User: What surface does this antibody Fv cover on the DUF2314 domain-containing protein from Mucilaginibacter?

Target: MKNLLFILLLFIITGAYGQQTKVENNVVYKSVPLSKNDAGFLALKRTAQKYLPQFIDSLQKHGGDSQGYRFVVKSDFAEGDTHEHMWSEVVGYSNGVFKAIFIDSPFTLKDIKLGDKISIKQADVEDWAVHNLRTKKITGEFSEKYLNSKQ

Starting design: VH: EVQLVQSGAEVKKPGASVKVSCKASGYLFTPDIIHWVRQAPGQGLEWIGGIARGYGAIKYRQKFQGRVTMTADTSTSTVYMELSSLRSEDTAVYYCARETMLRSPSGIVPGFGVWGQGTLVTVSS VL: DVQVTQSPSSLSASVGDRVTITCRSSQSLVSFEGLNFLSWYLHKPGKAPQLLIYEGSTRLSGVPDRFSGSGSGTDFTLTISSLQPEDFATYYCMQTYDPPLTFGQGTKVEIK

Predicted structure:
């Protein structure tokens, strides 16, 4: 691992992390898993949850303007013991549940594909962003701001 | 609009290593994944692997196991691909490309919408 | 590995000709949601590859309408309806359905 600063961020985590390596279909996957118990990660999730009403309000006001706005949430996807924290684009919201389309690229997970329609419980949102495509401003995206503040 | 600018051409001897950089600038829509593709003389395009810039997860073709490292420096918006134990058959133009979420009337698919200009790596005795 | 095979490997054509390039995948590239994970690229020596068509048939904004894509599942076609001087290049299909990501071997379109 050549990004020492990235590793230092992961070492704030209360659990010991080693690099995971998997070989499948002639592809080698390497990752450093982020513990669900990481204090920095949990603080980011609390912040995202605290301001989630702002996301929902913006979605309700601008969700029909697909040329001007995109709405994304980050959540945990799991297959067995493998976890990936990945983004989905929100296309609807009701009764505490987001209707979304998966828009990320799994590194090791096989059951989820780009473009899959999924439901994400509001409580399971780990981060969110509102992208204003006209001004190029992003609201939210707390994990990016946290990583930048650490390096 | 995203642009990718790569480091300059390299000439290396067999057994050496090369580290190619790819700097991203401009607006980025998530996810933030950079891929590496090469083209050897007289050959087609070959995918090497990719890196998710947020958390450094990488994937690459098994044929490169033990020889390839991919890293990211988020402070400079730069990713790196290092290839070690170079052989003459590693002579190629190396491209970085951003995985773009491409919207069609039917949905969203990935594709390589933004490419770096390429870096020629020559491995010769 | 998902293999994608292009035909022909090369062709000679004149300006104004209709050109057809095929791409066949060893397995279906269609997702549960019906999306085709197949894209087409143009590549000239000394230049970066350039995306033309994605999702099998959707033209990238700014790509001339003489380029069209068709097909689904395992069989895909790129058509250039009236070849222009700037279209002499090597064309690649690429699948993004399953890693490793794979390109066709390329189709070189040359001046006759």
């Amino acid at each position: 691992m050549k990004n020492l600063l990235f590793i230092l961020l992961l070492f704030i985590i209360t659990g010991a992390y080693g690099q995971q390596t998997k070989v499948e279909n002639n592809v080698v996957y390497k990752s450093v898993p982020l513990s669900k118990n990481d204090a920095g990660f949990l603080a980011l999730k609390r912040t995202a949850q605290k301001y989630l009403p702002q996301f929902i309000d913006s979605l309700q006001k601008h969700g029909g303007d697909s040329q001007g706005y995109r709405f994304v949430v980050k959540s945990d996807f799991a297959e067995g013991d493998t976890h990936e924290h990945m983004w989905s684009e929100v296309v609807g919201y009701s009764n505490g549940v987001f209707k979304a389309i998966f828009i990320d690229s799994p590194f090791t997970l096989k059951d989820i594909k780009l473009g899959d329609k999924i439901s994400i419980k509001q409580a399971d949102v780990e981060d969110w962003a509102v992208h204003n495509l006209r001004t190029k401003k992003i609201t939210g995206e707390f994990s990016e701001k946290y990583l930048n503040s650490k390096q | 609009e995203v642009q990718l600018v790569q480091s300059g051409a390299e000439v290396k001897k067999p057994g050496a290593s090369v580290k190619v950089s790819c700097k991203a600038s401009g607006y980025l829509f998530t996810p933030d994944i950079i891929h590496w593709v090469r083209q050897a003389p007289g050959q087609g395009l070959e995918w090497i692997g990719g890196i998710a810039r947020g958390y450094g997860a990488i994937k690459y073709r098994q044929k490169f196991q033990g020889r390839v490292t991919m890293t990211a420096d988020t402070s400079t918006s730069t990713v790196y691909m290092e290839l070690s134990s170079l052989r003459s058959e590693d002579t190629a133009v190396y491209y970085c490309a951003r995985e773009t979420m491409l919207r069609s009337p039917s949905g969203i698919v990935p594709g390589f919408g933004v490419w770096g200009q390429g870096t020629l790596v020559t491995v010769s005795s | 590995d998902v293999q994608v095979t292009q035909s022909p490997s090369s062709l000679s054509a004149s300006v104004g000709d209709r050109v057809t390039i095929t791409c066949r995948s060893s397995q279906s590239l269609v997702s549960f949601e019906g999306l085709n994970f197949l894209s087409w690229y143009l590549h000239k020596p000394g230049k970066a590859p350039q995306l033309l068509i994605y999702e099998g048939s959707t033209r990238l904004s700014g790509v001339p309408d003489r380029f069209s894509g068709s097909g689904s599942g395992t069989d895909f076609t790129l058509t250039i309806s009236s070849l222009q001087p700037e279209d002499f290049a090597t064309y690649y299909c690429m699948q993004t359905y399953d890693p490793p990501l794979t390109f066709g071997q390329g189709t070189k379109v040359e001046i006759k």

Reply: The heavy chain pairs with the target strand at Val28 and Lys30, covers the loop around Ile103, and reaches His131. The light chain lies mainly along target Lys113 to Lys117. All structures and effects on binding here are computed predictions, not measurements. Numbering is sequential along each chain, and binder residues are marked heavy or light.

User: What does heavy Met101Gln + Val109Glu do?

Reply: Predicted affinity falls sharply. In the starting CDR-H3, the methionine rests against target Ile103 and the valine grazes Leu114. Polar replacements may suit that greasy patch poorly, but the mutant cannot be placed reliably. The start remains the working design.

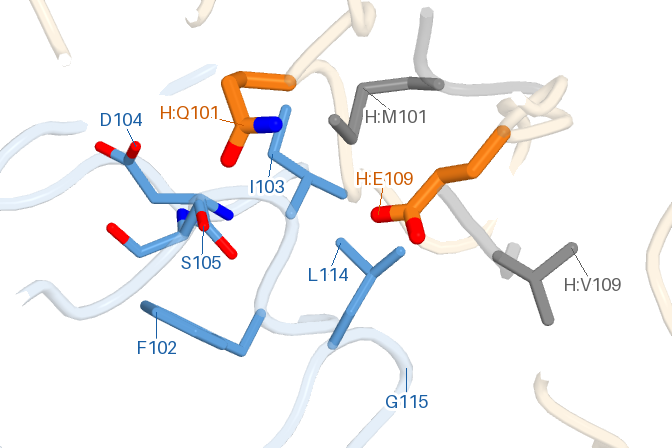
Heavy Met101Gln + Val109Glu overlaid on the earlier pose, with old side chains gray, new ones orange and target residues, including Ile103 and Leu114, blue. Each close-up shows one of several predicted models, with close polar atoms joined by dashes; some don't hold up in repeat predictions, and the text doesn't count them.

User: And heavy Ala52Lys?

Reply: It is expected to help, and joins the working design. This CDR-H2 position keeps its contact with target Phe107, while the longer, positive side chain adds a salt bridge to Asp104 and a hydrogen bond to the Ser105 backbone.

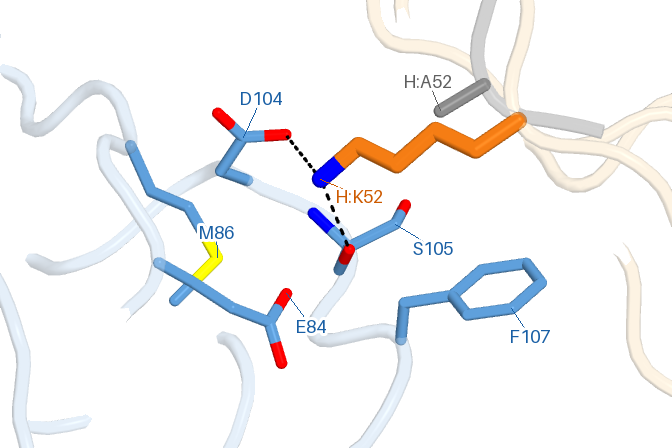
Heavy Ala52Lys with target Asp104, Ser105 and Phe107.

User: What about light Phe32Lys?

Reply: Predicted affinity rises, so the swap stays. The CDR-L1 phenylalanine has no lasting partner, whereas lysine forms a salt bridge with target Asp116, the likely source of the gain.

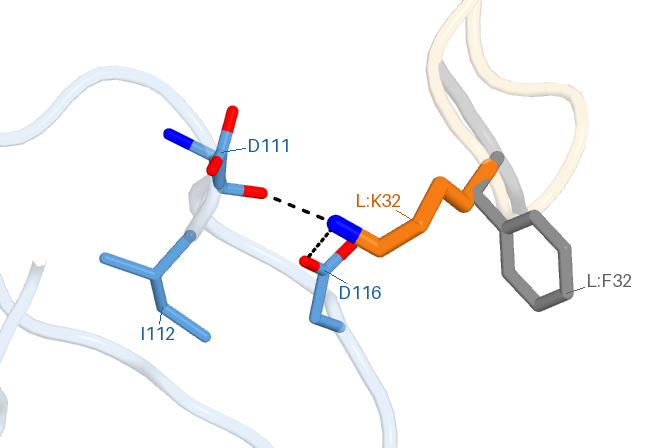
Light Phe32Lys near target Asp111 and Asp116.

User: How does heavy Arg103Leu + light Tyr97Ser fare?

Reply: This mutant is less likely to bind, by the model, and is dropped. The CDR-H3 arginine pairs with target Glu89, despite positive Arg70 nearby, and the CDR-L3 tyrosine holds target Lys113 through packing and a backbone hydrogen bond. Neither replacement keeps a stable contact, so either loss could matter.

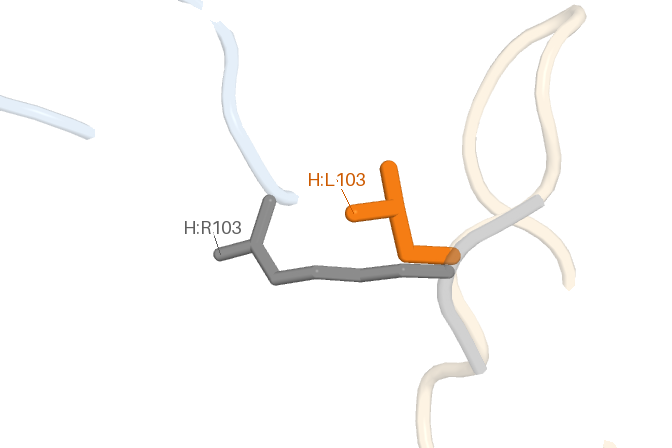
Heavy Arg103Leu, with the old binder overlaid on the new pose.

User: Heavy Pro31Leu?

Reply: Predicted affinity is about level, so proline stays. Both residues lean on target Trp87 from CDR-H1, and the extra bulk appears to add little.

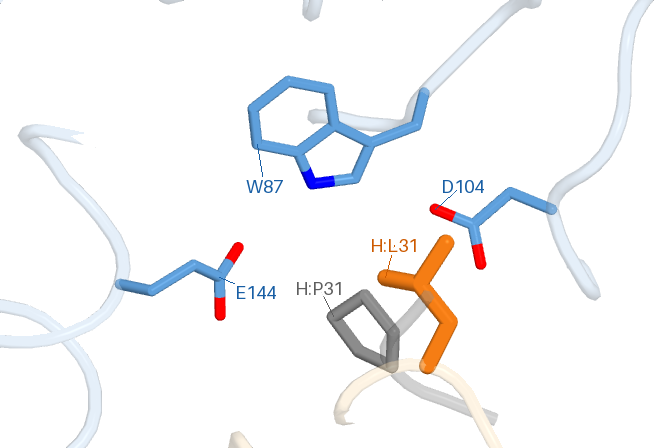
Heavy Pro31Leu beside target Trp87, Asp104 and Glu144.

User: What happens with heavy Met101Val + light Asp98Glu?

Reply: The pair is expected to help and is carried forward. Valine keeps methionine's hydrophobic contacts with target Ile103 and Leu114. In CDR-L3, glutamate gives up aspartate's salt bridge to target Lys113 and only brushes Asn25. Contacts appear elsewhere, including heavy Ile108 against target Ile101, but neither swap can be credited alone.

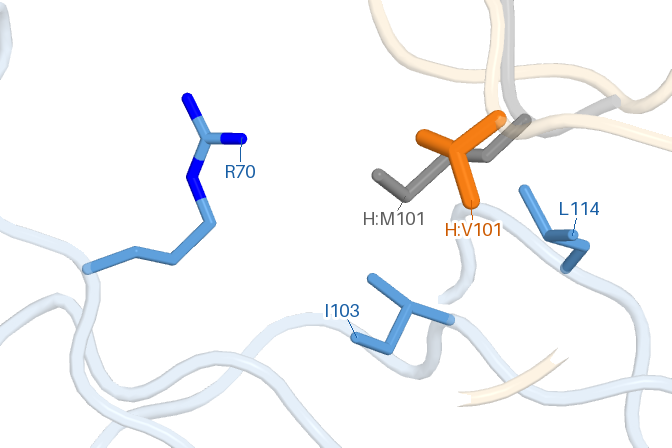
Heavy Met101Val with target Arg70, Ile103 and Leu114.

User: And light Tyr97Asp?

Reply: The model sees little difference, and tyrosine remains. Aspartate preserves the backbone hydrogen bond to target Lys113 and replaces packing with a salt bridge, apparently an even trade.

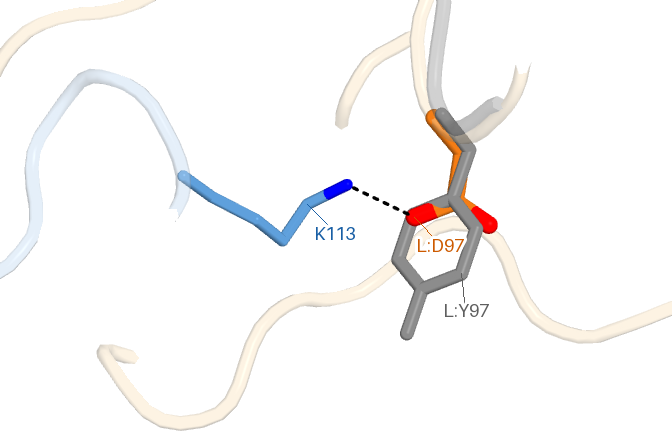
Light Tyr97Asp beside target Lys113.

User: What of heavy Ile33Leu + light Ser31Leu?

Reply: It is expected to hurt badly and is set aside. The CDR-H1 swap loosens contact with target Ser105, while the CDR-L1 position skims Lys113 either way. Neighbouring light Lys32 and Glu33 lose hydrogen bonds to the target backbone, suggesting a disturbed loop, though these changes hardly explain so large a fall.

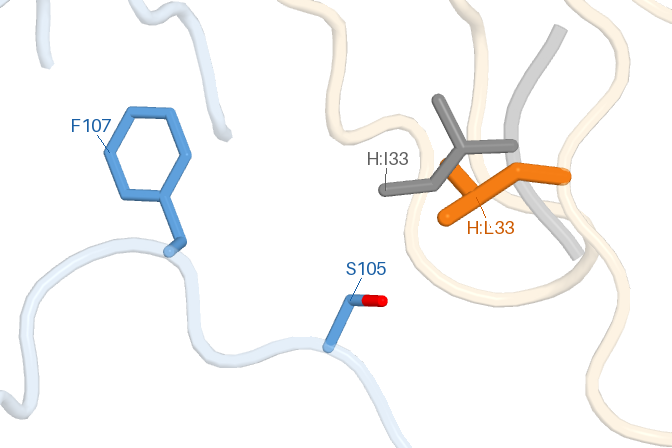
Heavy Ile33Leu near target Ser105 and Phe107.

User: Heavy Gly50Asn + Arg53Glu?

Reply: Binding is far less likely, by the model, so neither is kept. In CDR-H2, the glycine makes no regular contact and the arginine just reaches target Glu144. Crowding or charge repulsion is plausible, but there is no dependable mutant pose to check.

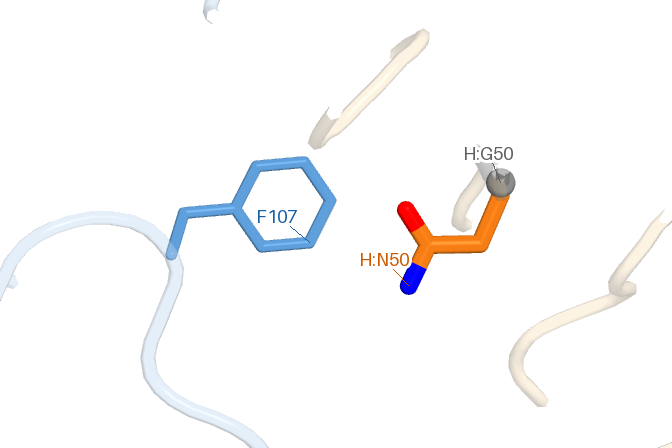
Heavy Gly50Asn overlaid on the earlier pose near target Phe107.

User: How about light Leu35Thr?

Reply: Predicted affinity falls, and leucine stays. It lies against target Gly115 from CDR-L1, whereas threonine merely grazes Leu114. The shorter side chain probably cannot fill the space over the glycine.

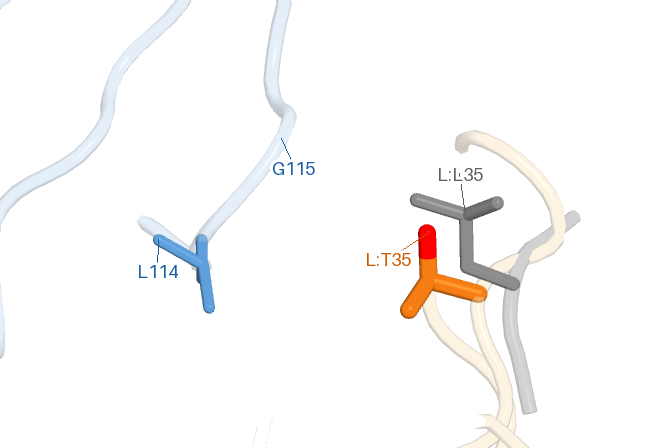
Light Leu35Thr with target Leu114 and Gly115.

User: What does heavy Ala57Tyr + Ile108Leu give?

Reply: This mutant is more likely to bind, by the model, and becomes the working design. In CDR-H2, alanine touches target Phe107, while tyrosine meets target Ser31. In CDR-H3, leucine keeps target Ile101 and exchanges Leu114 for Glu89. Heavy Thr30 also gains a hydrogen bond to target His131, although heavy Lys52 loses its bond to target Ser105. Either swap may improve the fit.

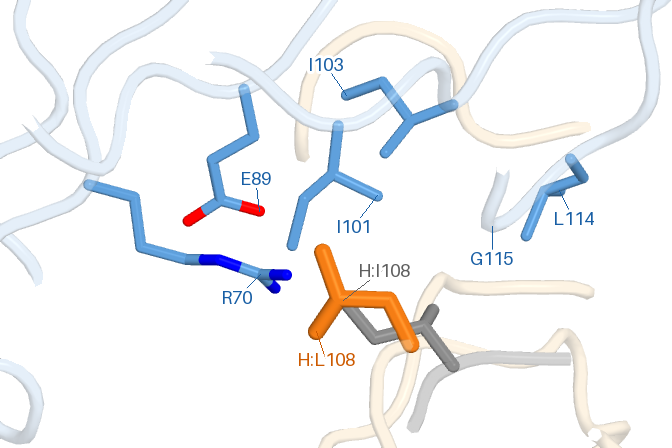
Heavy Ile108Leu among target Glu89, Ile101 and Leu114.

User: And heavy Leu108Trp + light Glu98His?

Reply: Together they are expected to hurt, and both are left out. Tryptophan touches target Glu89 and Ile101 just as leucine does, but histidine loses the hydrogen bond that glutamate now makes to target Asn25. That loss or the bulkier tryptophan could be responsible.

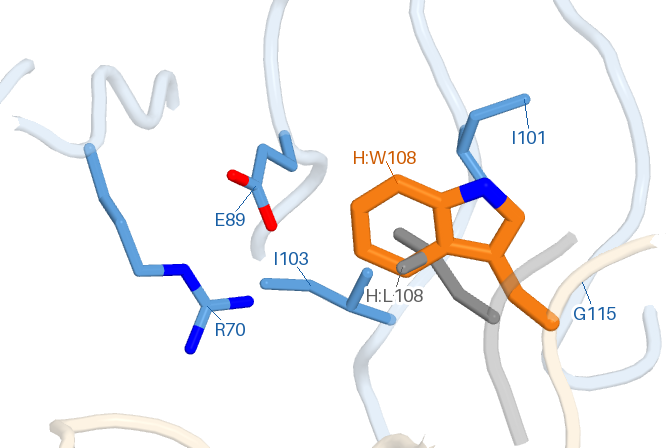
Heavy Leu108Trp with target Glu89 and Ile101.

User: Light Lys32His?

Reply: Predicted affinity falls, so lysine is retained. The salt bridge to target Asp116 disappears, leaving only a glancing contact with Asp111. Histidine is mostly neutral, and since phenylalanine also trails lysine here, a long, positive side chain seems to matter.

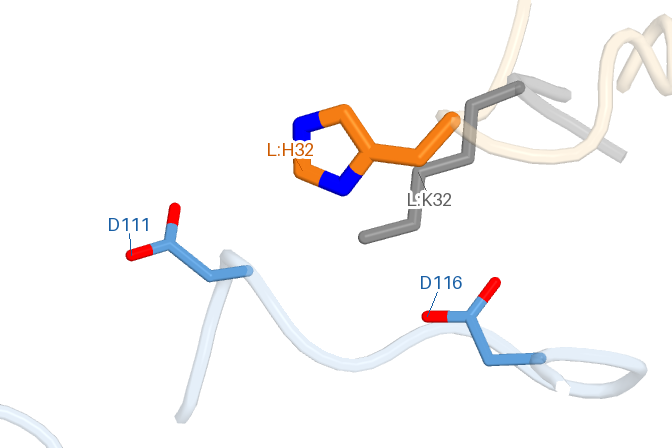
Light Lys32His near target Asp111 and Asp116.

User: What about heavy Tyr27Lys + Pro110Phe?

Reply: By the model, this mutant is much less likely to bind, and it is discarded. The CDR-H1 tyrosine nestles among target His131, Leu133, Lys136 and Ile138, and the CDR-H3 proline meets Leu114. The mutant's placement is uncertain, but lysine may be repelled by target Lys136, and replacing proline may reshape the loop.

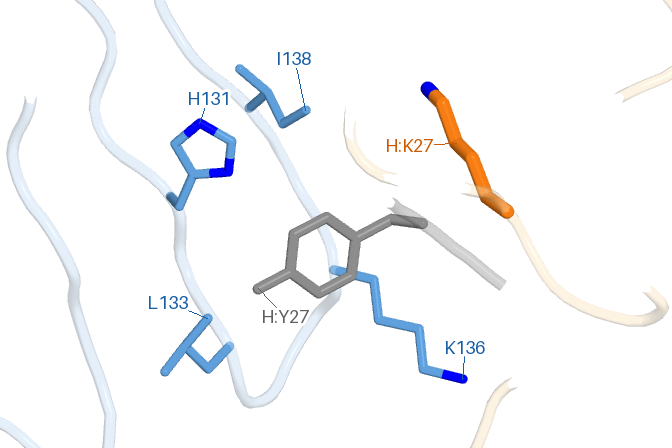
Heavy Tyr27Lys overlaid on the earlier pose by target His131, Leu133, Lys136 and Ile138.

User: Light Phe37Asp + Tyr97Trp?

Reply: Predicted affinity falls steeply, leaving the working design unchanged. Both original rings contact target Lys113, and the CDR-L1 phenylalanine also covers Leu114. No trustworthy pose emerges, so a charge against leucine or an oversized tryptophan are only possible causes.

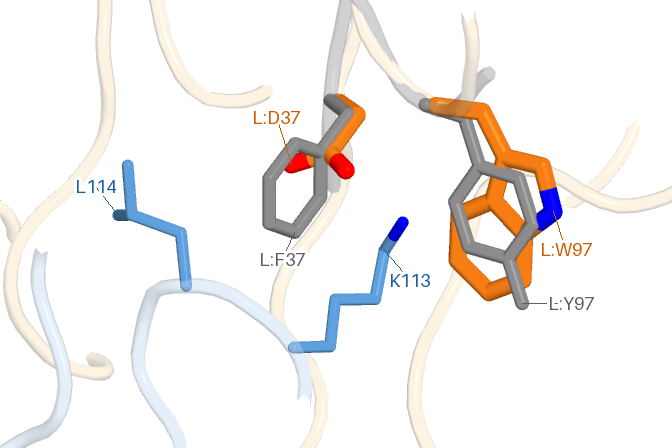
Light Phe37Asp + Tyr97Trp overlaid on the earlier pose by target Lys113 and Leu114.

User: And heavy Tyr55Arg + Leu108Asp?

Reply: The pair is expected to hurt greatly and is not adopted. In CDR-H2, arginine trades tyrosine's packing against target Leu147 for a salt bridge to Asp104, but sits near positive Lys74. Aspartate loses leucine's contacts with target Ile101 and Glu89, perhaps repelled by the latter.

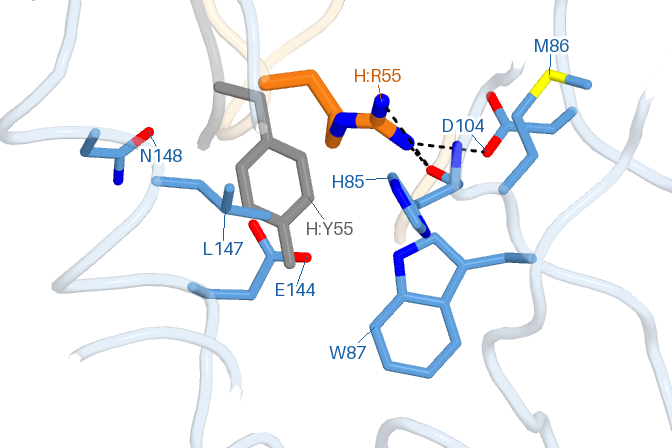
Heavy Tyr55Arg with target Trp87, Asp104 and Leu147.

User: Which design ranks best overall?

Reply: The one carrying heavy Ala52Lys + Ala57Tyr + Met101Val + Ile108Leu and light Phe32Lys + Asp98Glu. Its predicted affinity is far above that of the start.

Final design: VH: EVQLVQSGAEVKKPGASVKVSCKASGYLFTPDIIHWVRQAPGQGLEWIGGIKRGYGYIKYRQKFQGRVTMTADTSTSTVYMELSSLRSEDTAVYYCARETVLRSPSGLVPGFGVWGQGTLVTVSS VL: DVQVTQSPSSLSASVGDRVTITCRSSQSLVSKEGLNFLSWYLHKPGKAPQLLIYEGSTRLSGVPDRFSGSGSGTDFTLTISSLQPEDFATYYCMQTYEPPLTFGQGTKVEIK

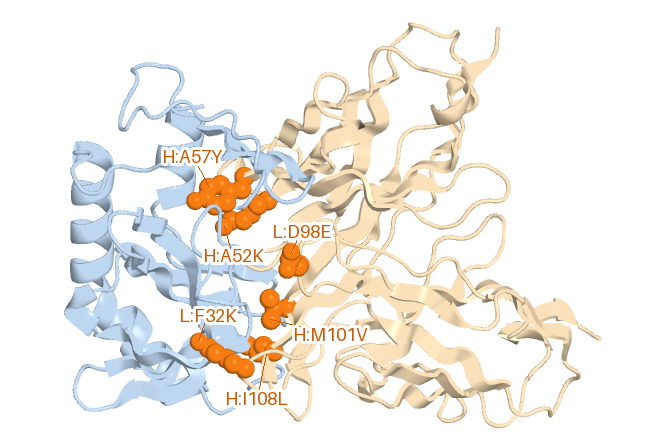
The whole final complex, target pale blue and binder pale orange, with side chains that differ from the start as orange spheres.

User: What does this target want from a binder?

Reply: Most clearly, the predictions favor lysines at heavy 52 and light 32, facing target Asp104 and Asp116, and leucine at light 35 over target Gly115. Single swaps support each.

Paired swaps suggest, less firmly, hydrophobic side chains at heavy 101, 108 and 110 against target Ile101, Ile103 and Leu114, aromatics at heavy 27, 55 and 57 and light 37, and heavy Arg103 opposite target Glu89. Heavy Ile58, Tyr60 and Gln62 supply backbone pairing in both the starting and final models. Heavy 31 tolerates leucine, and light 97 accepts aspartate.

The predictions lean against placing charges on the hydrophobic contacts, and against combining swaps at heavy 33 and light 31, or at heavy 50 and 53, however sparse their contacts look.